Antibody substitutions at a helical site on a Bacillaceae transcriptional regulator

A helical arginine, set between a serine and a proline, is the most distinctive residue of this site on a transcriptional regulator from Bacillaceae. The binder is an antibody Fv. However plausible they look, all structures and binding effects here are computed, not measured.

Target sequence: MSNESLLTLFRENLTLLQALGDPVRQDIIIILASNGELNVGEITALTELSRPAVSHHLKILKESNIIRMDKMGKNNVYSLDAKDSLKKLKGLISEVENSCNS

Starting design: VH: QVQLQQSGAELVRPGTSVKISCKASGYISPHSSIGWVKQRPGHGLEWIGDILLAYGYTNYNEKFKGKATLTADTSSSTAYMQLSSLTSEDSAVYFCATLKRGPDYWGQGTTLTVSS VL: DIQMTQSSSSFSVSLGDRTTITCKASEDIKRVVAWFQQKPGNAPRLLISGRLTLQTGVPSRFSGSGSGKDYTLSITSLQTEDVATYYCQQAYSDTVTFGGGTKLEIK

Here is the predicted structure of the unmutated complex.
């Protein structure tokens, strides 16, 4: 794989890497992993953040395809849904490893 | 230690607007928000909305959309609440607060009287 | 909106007694409840939040309990400085709502 192709894989993962590189968003991911589906109020109650701060971080995680939002009546409920994003990251890691072994 | 200082009491006529300020002295985390609460005798406490100081993101009680507008000036660490189209129903004490884990900080309250 | 009901608007208690204040939500709020203390002429003060967790600096004689729709603030060994009005609050839904308040008086 060429250096241009490897750089393309890096850029394709940029949003995901930026989203995962924040300790607050890491804490929210762990909260969802441990509790399943939660609304913003429930997530906020498990953090030291304000509700608007939690909503901001949830938007970033959703836009990075790490979590999904489902409407359940009046509530927006969040859960982990990172299968496609993790597949892309695994692709990058594999190609970096191949470059180092060559 | 944080202190929140609100602007002084207001006596205004129906149909006008008023802007209440809430100035923080001391450090406020970029993850902190300023919340606004209305208190009238016989009506208890009502949440109006919150603003995230670092980004200006707002969340409103639907009852107060169109009535209240929350803004912030991060350079002066000041949050503002504008109340428009005032009626006697808007006469109350209004509080600002930073609510999070650990010590909460509240303003002293601003009394608004709407009188014809 | 989720209604929060505090059935007692006021009651009298003796110093040193254990006191409970109740709050009922109109639907399950998943323990996302807070309790505030307000003394006359002052702003409210947060006592309990974060799924019934005592706030830093609040005396350990205060505690919160409950689940589903039914929640309780307990005060053991009541002190004179505990004379206040107490409000419950839910923040489970997008619209935060408060109970009507319970005023605590000394006999």
């Amino acid at each position: 794989m060429s250096n241009e192709s490897l750089l393309t894989l890096f850029r394709e993962n940029l949003t995901l890497l930026q989203a995962l590189g924040d300790p607050v968003r890491q804490d929210i991911i762990i909260i969802l992993a441990s509790n399943g589906e939660l609304n913003v109020g429930e997530i906020t109650a498990l953090t030291e953040l304000s509700r608007p701060a939690v909503s901001h971080h949830l938007k970033i995680l959703k836009e990075s395809n790490i979590i999904r939002m489902d409407k359940m009546g009046k509530n927006n409920v969040y859960s982990l849904d990172a299968k496609d994003s993790l597949k892309k990251l695994k692709g990058l890691i594999s190609e970096v490893e191949n470059s180092c072994n060559s | 230690q944080v202190q929140l200082q609100q602007s002084g009491a207001e006596l205004v006529r129906p149909g006008t607007s008023v802007k209440i300020s809430c100035k923080a002295s001391g450090y406020i985390s970029p993850h902190s928000s300023i919340g606004w609460v209305k208190q009238r005798p016989g009506h208890g406490l009502e949440w109006i909305g919150d603003i995230l100081l670092a980004y200006g993101y707002t969340n409103y009680n639907e009852k107060f959309k169109g009535k209240a507008t929350l803004t912030a000036d991060t350079s002066s660490s000041t949050a503002y609440m504008q109340l428009s189209s005032l009626t006697s129903e808007d006469s109350a004490v209004y509080f600002c607060a930073t609510l999070k884990r650990g010590p909460d900080y509240w303003g002293q309250g601003t009394t608004l009287t709407v009188s014809s | 909106d989720i209604q929060m009901t505090q059935s007692s608007s006021s009651f009298s208690v003796s110093l040193g007694d254990r006191t409970t204040i109740t709050c009922k939500a109109s639907e399950d709020i998943k323990r996302v409840v807070a309790w505030f203390q307000q003394k006359p002429g002052n702003a409210p003060r947060l006592l309990i939040s974060g799924r019934l967790t005592l706030q830093t600096g609040v005396p350990s004689r205060f505690s919160g309990s409950g689940s589903g729709k039914d929640y309780t603030l307990s005060i053991t060994s009541l002190q004179t400085e505990d004379v206040a009005t107490y409000y419950c609050q839910q923040a489970y839904s997008d619209t935060v709502t408060f109970g009507g308040g319970t005023k605590l008086e000394i006999k």

The prefixes H: and L: mark the binder's heavy and light chains, and unprefixed residues belong to the target. Numbering is sequential along each chain. Initially, light-chain CDR3 engages that arginine, Arg51, and light-chain CDR1 lies against Gly41, Glu42 and Ala45, while the heavy chain covers Glu48, Ser50, Pro52, Ala53 and His56. Each step modifies the current lead, beginning with the starting design.

Step 1 puts lysine in place of H:Leu99 and leucine in place of L:Ala91, which is predicted to hinder binding. Beforehand, H:Leu99 in CDR3 has no stable target contact, and the L:Ala91 backbone hydrogen-bonds to Arg51. The variant yields no reliable model of the complex, so contacts cannot explain the loss.

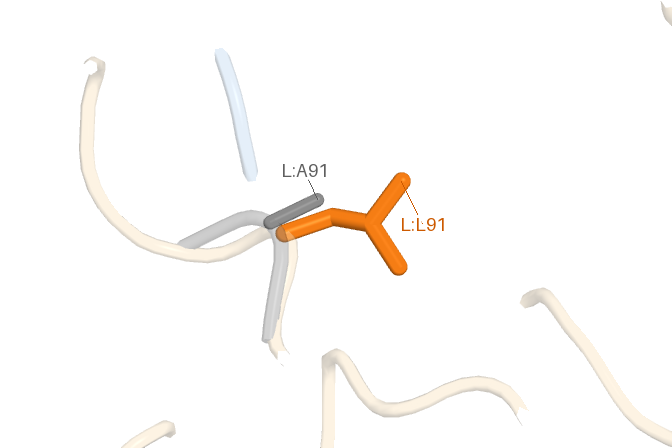
Leucine in place of L:Ala91, with the old side chain gray and the new one orange; target residues, blue in close-ups, are too distant to be drawn here. Each close-up shows one of several predicted models, with close polar atoms joined by dashes; only those that persist from model to model count as bonds in the text.

Carrying asparagine in place of H:His31 and leucine in place of L:Asp94, the step 2 binder is greatly impaired in predicted binding. H:His31 in CDR1 only grazes Ser50 and Ala53, whereas L:Asp94 forms a salt bridge with Arg51. The variant's placement is uncertain, but removing the arginine's charge partner is the likelier cause. The starting design remains the current lead.

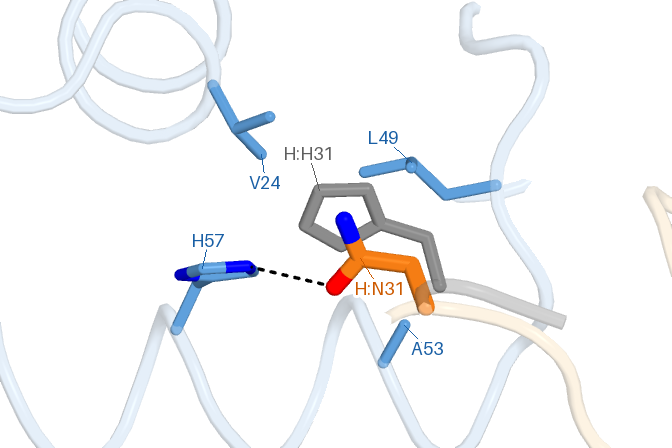
Asparagine in place of H:His31, with Leu49, Ala53 and His57.

In step 3, with aspartate in place of H:Tyr57 and asparagine in place of L:Tyr92, the modelled interaction suffers. The CDR2 aspartate keeps the tyrosine's contact with His56 and adds a hydrogen bond, and H:Leu52 also reaches His56. L:Asn92 retains the backbone bond to Asn39 and adds another bond to it, but no longer lies against Asn39 and Glu42. Losing that aromatic surface may outweigh the polar gains.

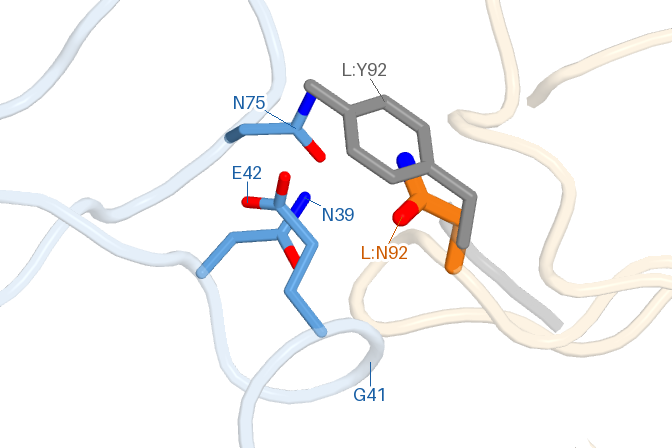
Asparagine in place of L:Tyr92, with Asn39, Glu42 and Asn75.

Step 4, phenylalanine in place of H:Leu52 and leucine in place of L:Tyr92, makes predicted binding much weaker. In the current lead, H:Leu52 in CDR2 rests against Pro52 and Ala53, and the tyrosine covers Asn39 and Glu42. No dependable structure emerges. Crowding near the proline and loss of the flat tyrosine ring are both possible causes.

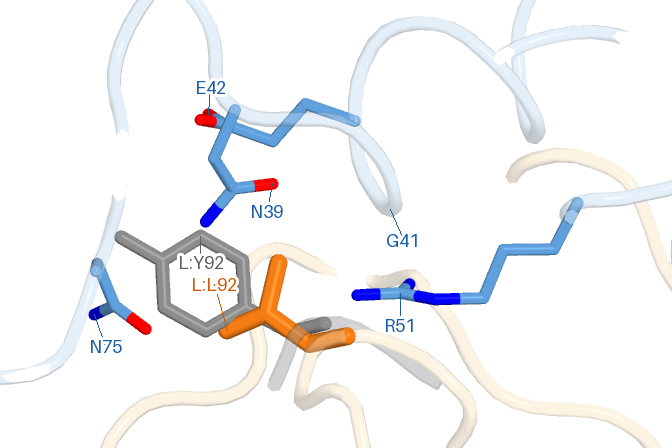
Leucine in place of L:Tyr92, with Asn39, Glu42 and Arg51.

With lysine in place of H:Arg101 and phenylalanine in place of L:Tyr92 in step 5, computed binding strength seems about level with the current lead. The CDR3 lysine lies against Glu48 as the arginine does, and phenylalanine reproduces the tyrosine's contacts with Asn39 and Glu42. Preserving the positive charge and the ring apparently suffices, but the substitutions are not kept.

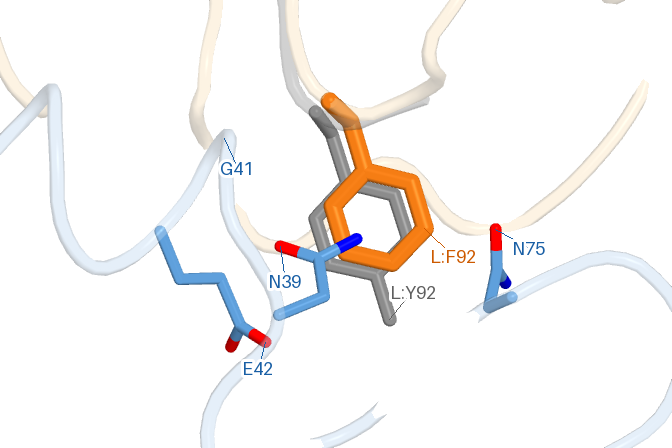
Phenylalanine in place of L:Tyr92, with Asn39, Glu42 and Asn75.

Under step 6, threonine in place of H:Ser33 and methionine in place of H:Leu52, predicted affinity moves sharply downward. Both original residues touch Pro52, and the CDR1 serine also hydrogen-bonds to Ser50. The variant cannot be placed with confidence. Even modest shape changes may be hard to accommodate around the rigid proline.

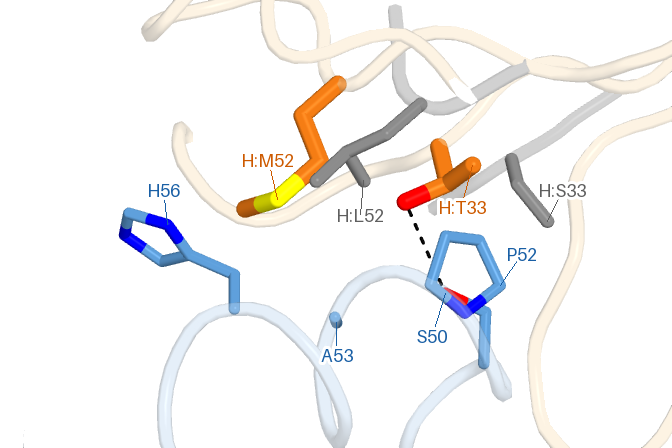
Threonine in place of H:Ser33 and methionine in place of H:Leu52, with Ser50, Pro52 and Ala53.

Step 7 introduces aspartate in place of H:His31 and arginine in place of L:Lys30, which is predicted to help binding. Where the histidine makes only glancing contact, the aspartate settles against Leu49 and Ala53 and hydrogen-bonds to His57. The arginine keeps the lysine's contact with Glu42 and adds a salt bridge, while H:Leu52 gains contact with His56. Either new polar pairing could contribute, and this variant becomes the current lead.

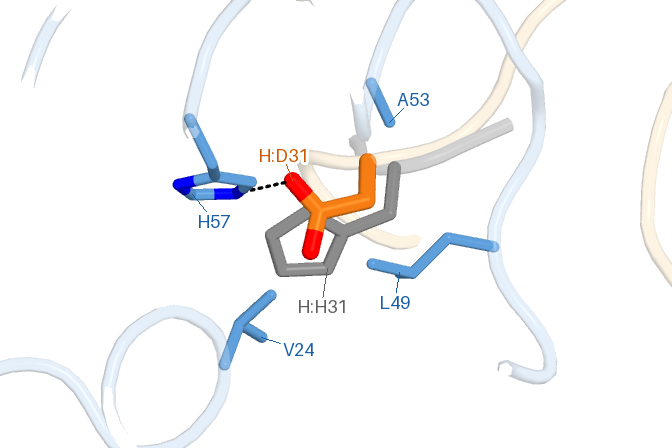
Aspartate in place of H:His31, with Leu49, Ala53 and His57.

Carrying lysine in place of H:Arg101 and phenylalanine in place of L:Tyr92, now on the new lead, the step 8 binder is essentially unchanged in predicted binding. Packing at both positions persists, but the arginine's hydrogen bond to the Thr47 backbone and the tyrosine's to Asn75 disappear. A new salt bridge between L:Glu27 and Lys74 may compensate, or those bonds may matter little. The current lead stands.

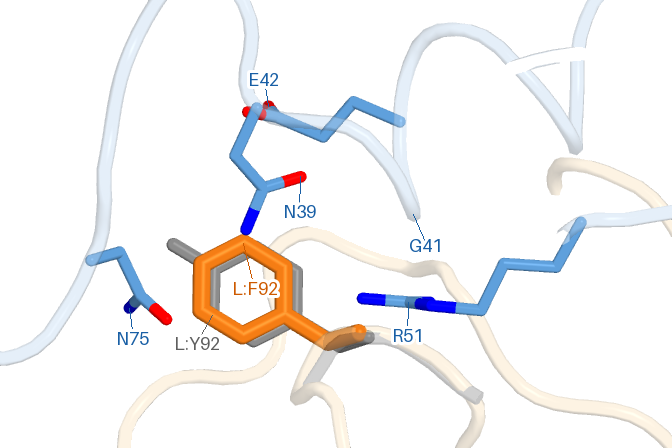
Phenylalanine in place of L:Tyr92, with Asn39, Glu42 and Asn75.

In step 9, with leucine in place of H:Asp104 and leucine in place of L:Ala91, the modelled interaction benefits. Neither substitution adds a direct contact: position H:104 has no stable target partner, and L:91 keeps its backbone bond to Arg51. However, H:Leu99 now meets Ser50, and H:Arg101 forms a backbone-to-backbone hydrogen bond with Leu49, suggesting that heavy-chain CDR3 sits more favorably. Both leucines are carried forward.

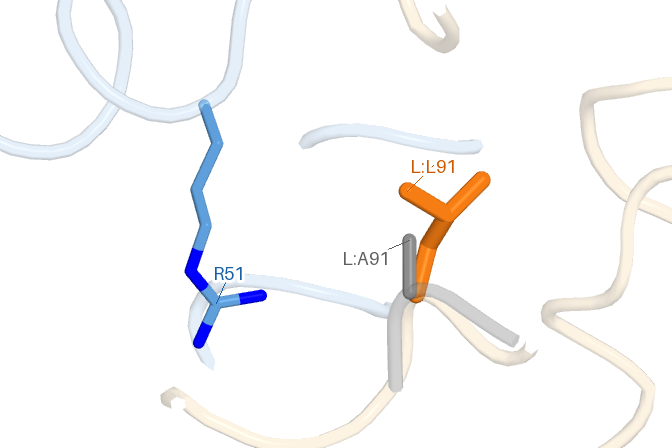
Leucine in place of L:Ala91, with Arg51.

Step 10, glycine in place of H:Ser33 and lysine in place of H:Leu99, makes predicted binding weaker. Glycine bonds to Ser50 through its backbone but loses the serine's contact with Pro52. Lysine trades the leucine's fit against Ser50 and Pro52 for faint contact with Glu48, Leu49 and Ser50. H:Arg101 also releases Ala45 and Leu49, and L:Tyr92 loses its bond to Asn75. Uncovering the nonpolar proline ring probably contributes, and neither change is kept.

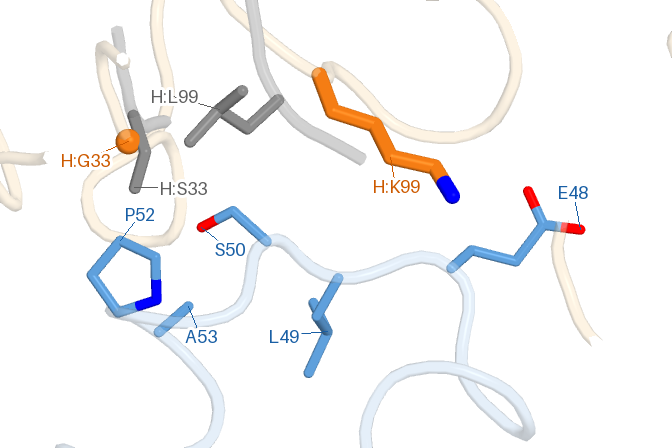
Glycine in place of H:Ser33 and lysine in place of H:Leu99, with Glu48, Ser50 and Pro52.

With asparagine in place of L:Val32 and tryptophan in place of L:Asp94 in step 11, computed binding strength seems far lower than for the current lead. Valine supplies a compact nonpolar surface against Gly41, Glu42 and Ala45, and aspartate pairs with Arg51. The replacements appear ill suited to either role, although no trustworthy model is available to confirm this.

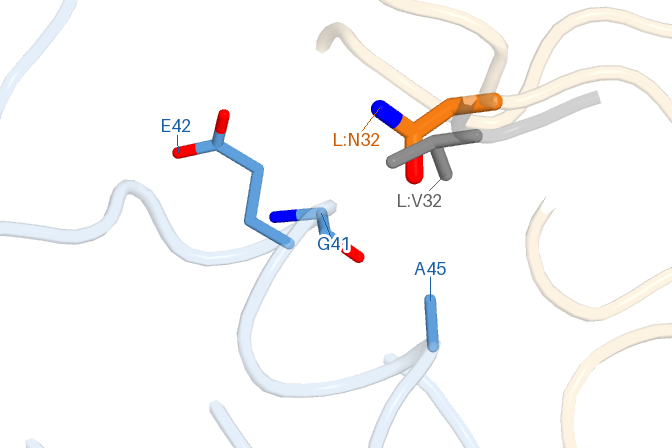
Asparagine in place of L:Val32, with Gly41, Glu42 and Ala45.

Under step 12, glutamate in place of H:Asp50 and arginine in place of H:Leu99, predicted affinity moves downward. The CDR2 glutamate preserves contact with Pro52, but the arginine leaves the proline and merely brushes Glu48 and Ser50. H:Asp31 gains a backbone bond to Ser50, while H:Leu52 loses His56 and H:Arg101 loses Ala45 and Leu49. The resemblance to step 10 suggests that a long, charged side chain fits poorly at H:99.

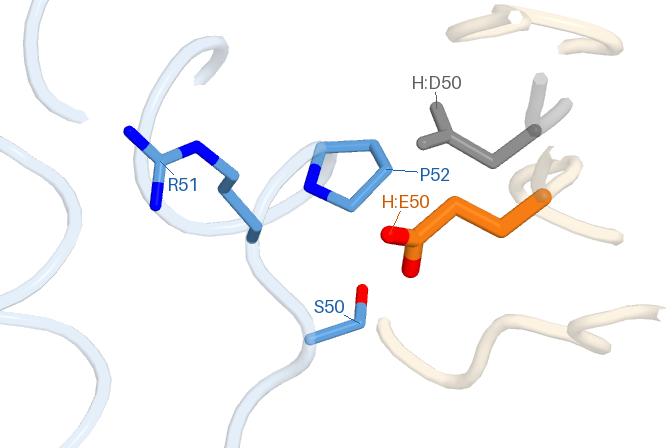
Glutamate in place of H:Asp50, with Ser50, Arg51 and Pro52.

Step 13 puts phenylalanine in place of H:Asp50 and serine in place of H:Arg101, which is predicted to hinder binding severely. Phenylalanine still touches Pro52. Serine, however, scarcely reaches Thr44, Ala45 and Leu49, and lacks the arginine's salt bridge to Glu48 and backbone bond to Leu49. H:Leu52 also loses His56, and H:Leu99 loses Ser50. Lost reach and charge offer a likely explanation, though the bulky ring may share responsibility.

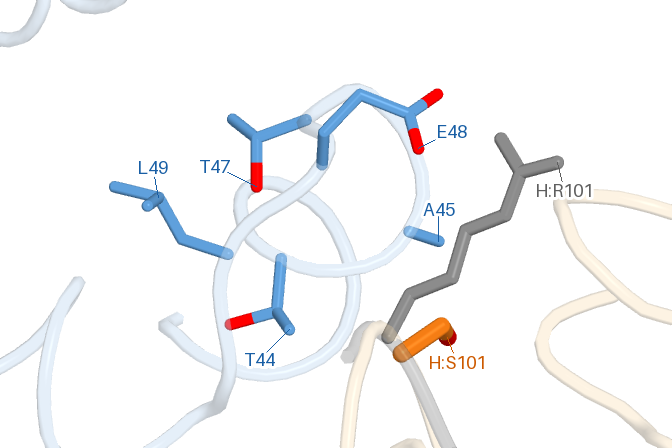
Serine in place of H:Arg101, with Thr44, Ala45, Glu48 and Leu49.

Carrying tryptophan in place of L:Tyr92 and lysine in place of L:Ser93, the step 14 binder is heavily impaired in predicted binding. The original tyrosine fits among Asn39, Glu42 and Asn75, and the serine backbone bonds to Arg51. The resulting complex is too uncertain to interpret, but the larger ring might not fit, and lysine might repel the arginine. The step 9 design remains the current lead.

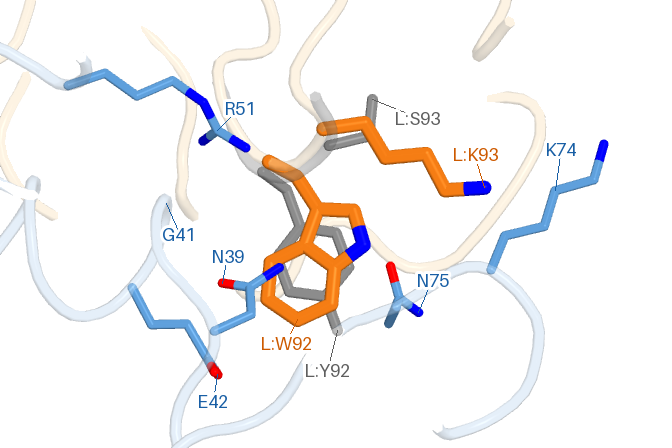
Tryptophan in place of L:Tyr92 and lysine in place of L:Ser93, with Asn39, Glu42, Arg51 and Asn75.

In step 15, with aspartate in place of H:Tyr57 and leucine in place of L:Val96, the modelled interaction benefits. Aspartate exchanges the tyrosine's packing against His56 for a hydrogen bond, and the longer CDR3 leucine reaches Arg51, which valine does not steadily touch. Their contributions cannot be separated, but the aspartate's presence here points toward L:Asn92 as the liability in step 3. This variant becomes the current lead.

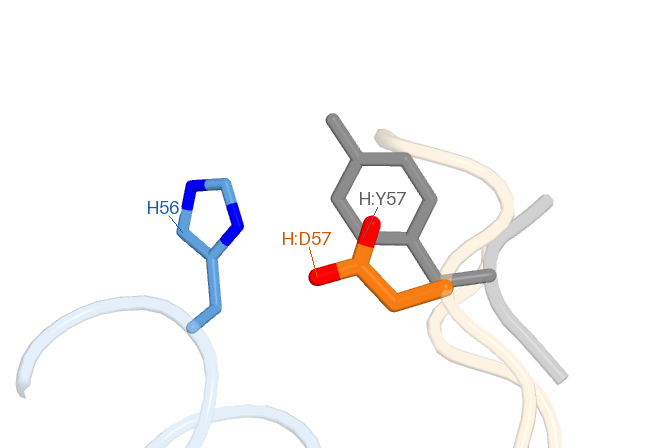
Aspartate in place of H:Tyr57, with His56.

Step 16, asparagine in place of H:Asp31 and lysine in place of H:Leu99, makes predicted binding weaker. Asparagine preserves the contacts with Leu49, Ala53 and His57. Lysine lies against Leu49 and Ser50 but abandons Pro52. Although H:Gly102 gains a backbone bond to Glu48, H:Arg101 loses its salt bridge there and its contacts with Ala45 and Thr47. The lysine is the stronger suspect, and both substitutions are discarded.

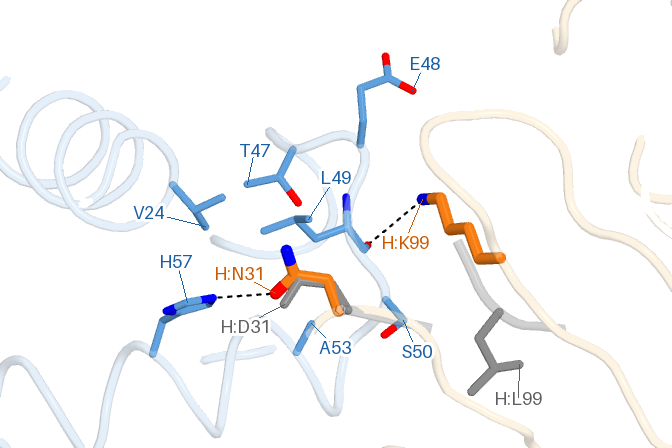
Asparagine in place of H:Asp31 and lysine in place of H:Leu99, with Glu48, Leu49, Ser50 and His57.

The best design overall is that of step 15, which carries H:Asp31, H:Asp57, H:Leu104, L:Arg30, L:Leu91 and L:Leu96. Its interface is modelled with confidence, and its predicted binding is far better than that of the starting design.

Final design: VH: QVQLQQSGAELVRPGTSVKISCKASGYISPDSSIGWVKQRPGHGLEWIGDILLAYGDTNYNEKFKGKATLTADTSSSTAYMQLSSLTSEDSAVYFCATLKRGPLYWGQGTTLTVSS VL: DIQMTQSSSSFSVSLGDRTTITCKASEDIRRVVAWFQQKPGNAPRLLISGRLTLQTGVPSRFSGSGSGKDYTLSITSLQTEDVATYYCQQLYSDTLTFGGGTKLEIK

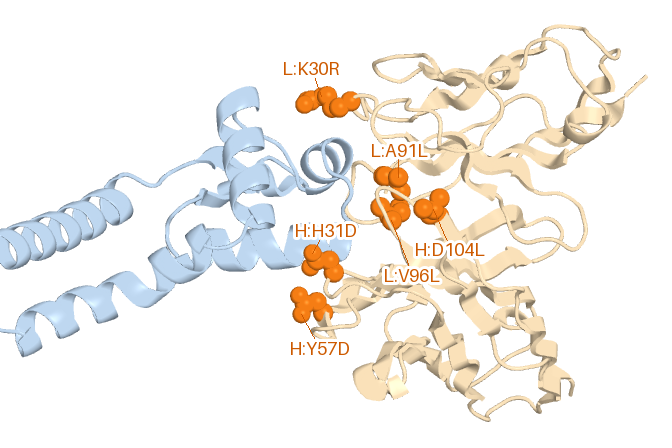
The whole final complex, with the target pale blue, the binder pale orange and side chains that differ from the start as orange spheres.

Because every substitution comes in a pair, preferences at single positions are inferences. The predictions favor surrounding Arg51 with an acidic L:Asp94, backbone hydrogen bonds from L:91 and L:93, and a leucine at L:96. They favor long, basic side chains facing the glutamates, at L:30 for Glu42 and H:101 for Glu48, and aspartates facing the histidines, at H:57 for His56 and H:31 for His57. Around Pro52, they favor retaining H:Ser33, H:Asp50, H:Leu52 and H:Leu99. Tyrosine or phenylalanine suits L:92, and a compact, nonpolar valine suits L:32.

They argue against lysine or arginine at H:99, which accompanies weaker predicted binding every time it appears. Other changes to avoid are removing the charge at L:94, shortening H:101, placing lysine at L:93, reshaping the side chains around Pro52, and replacing the L:92 ring with a nonaromatic or larger group.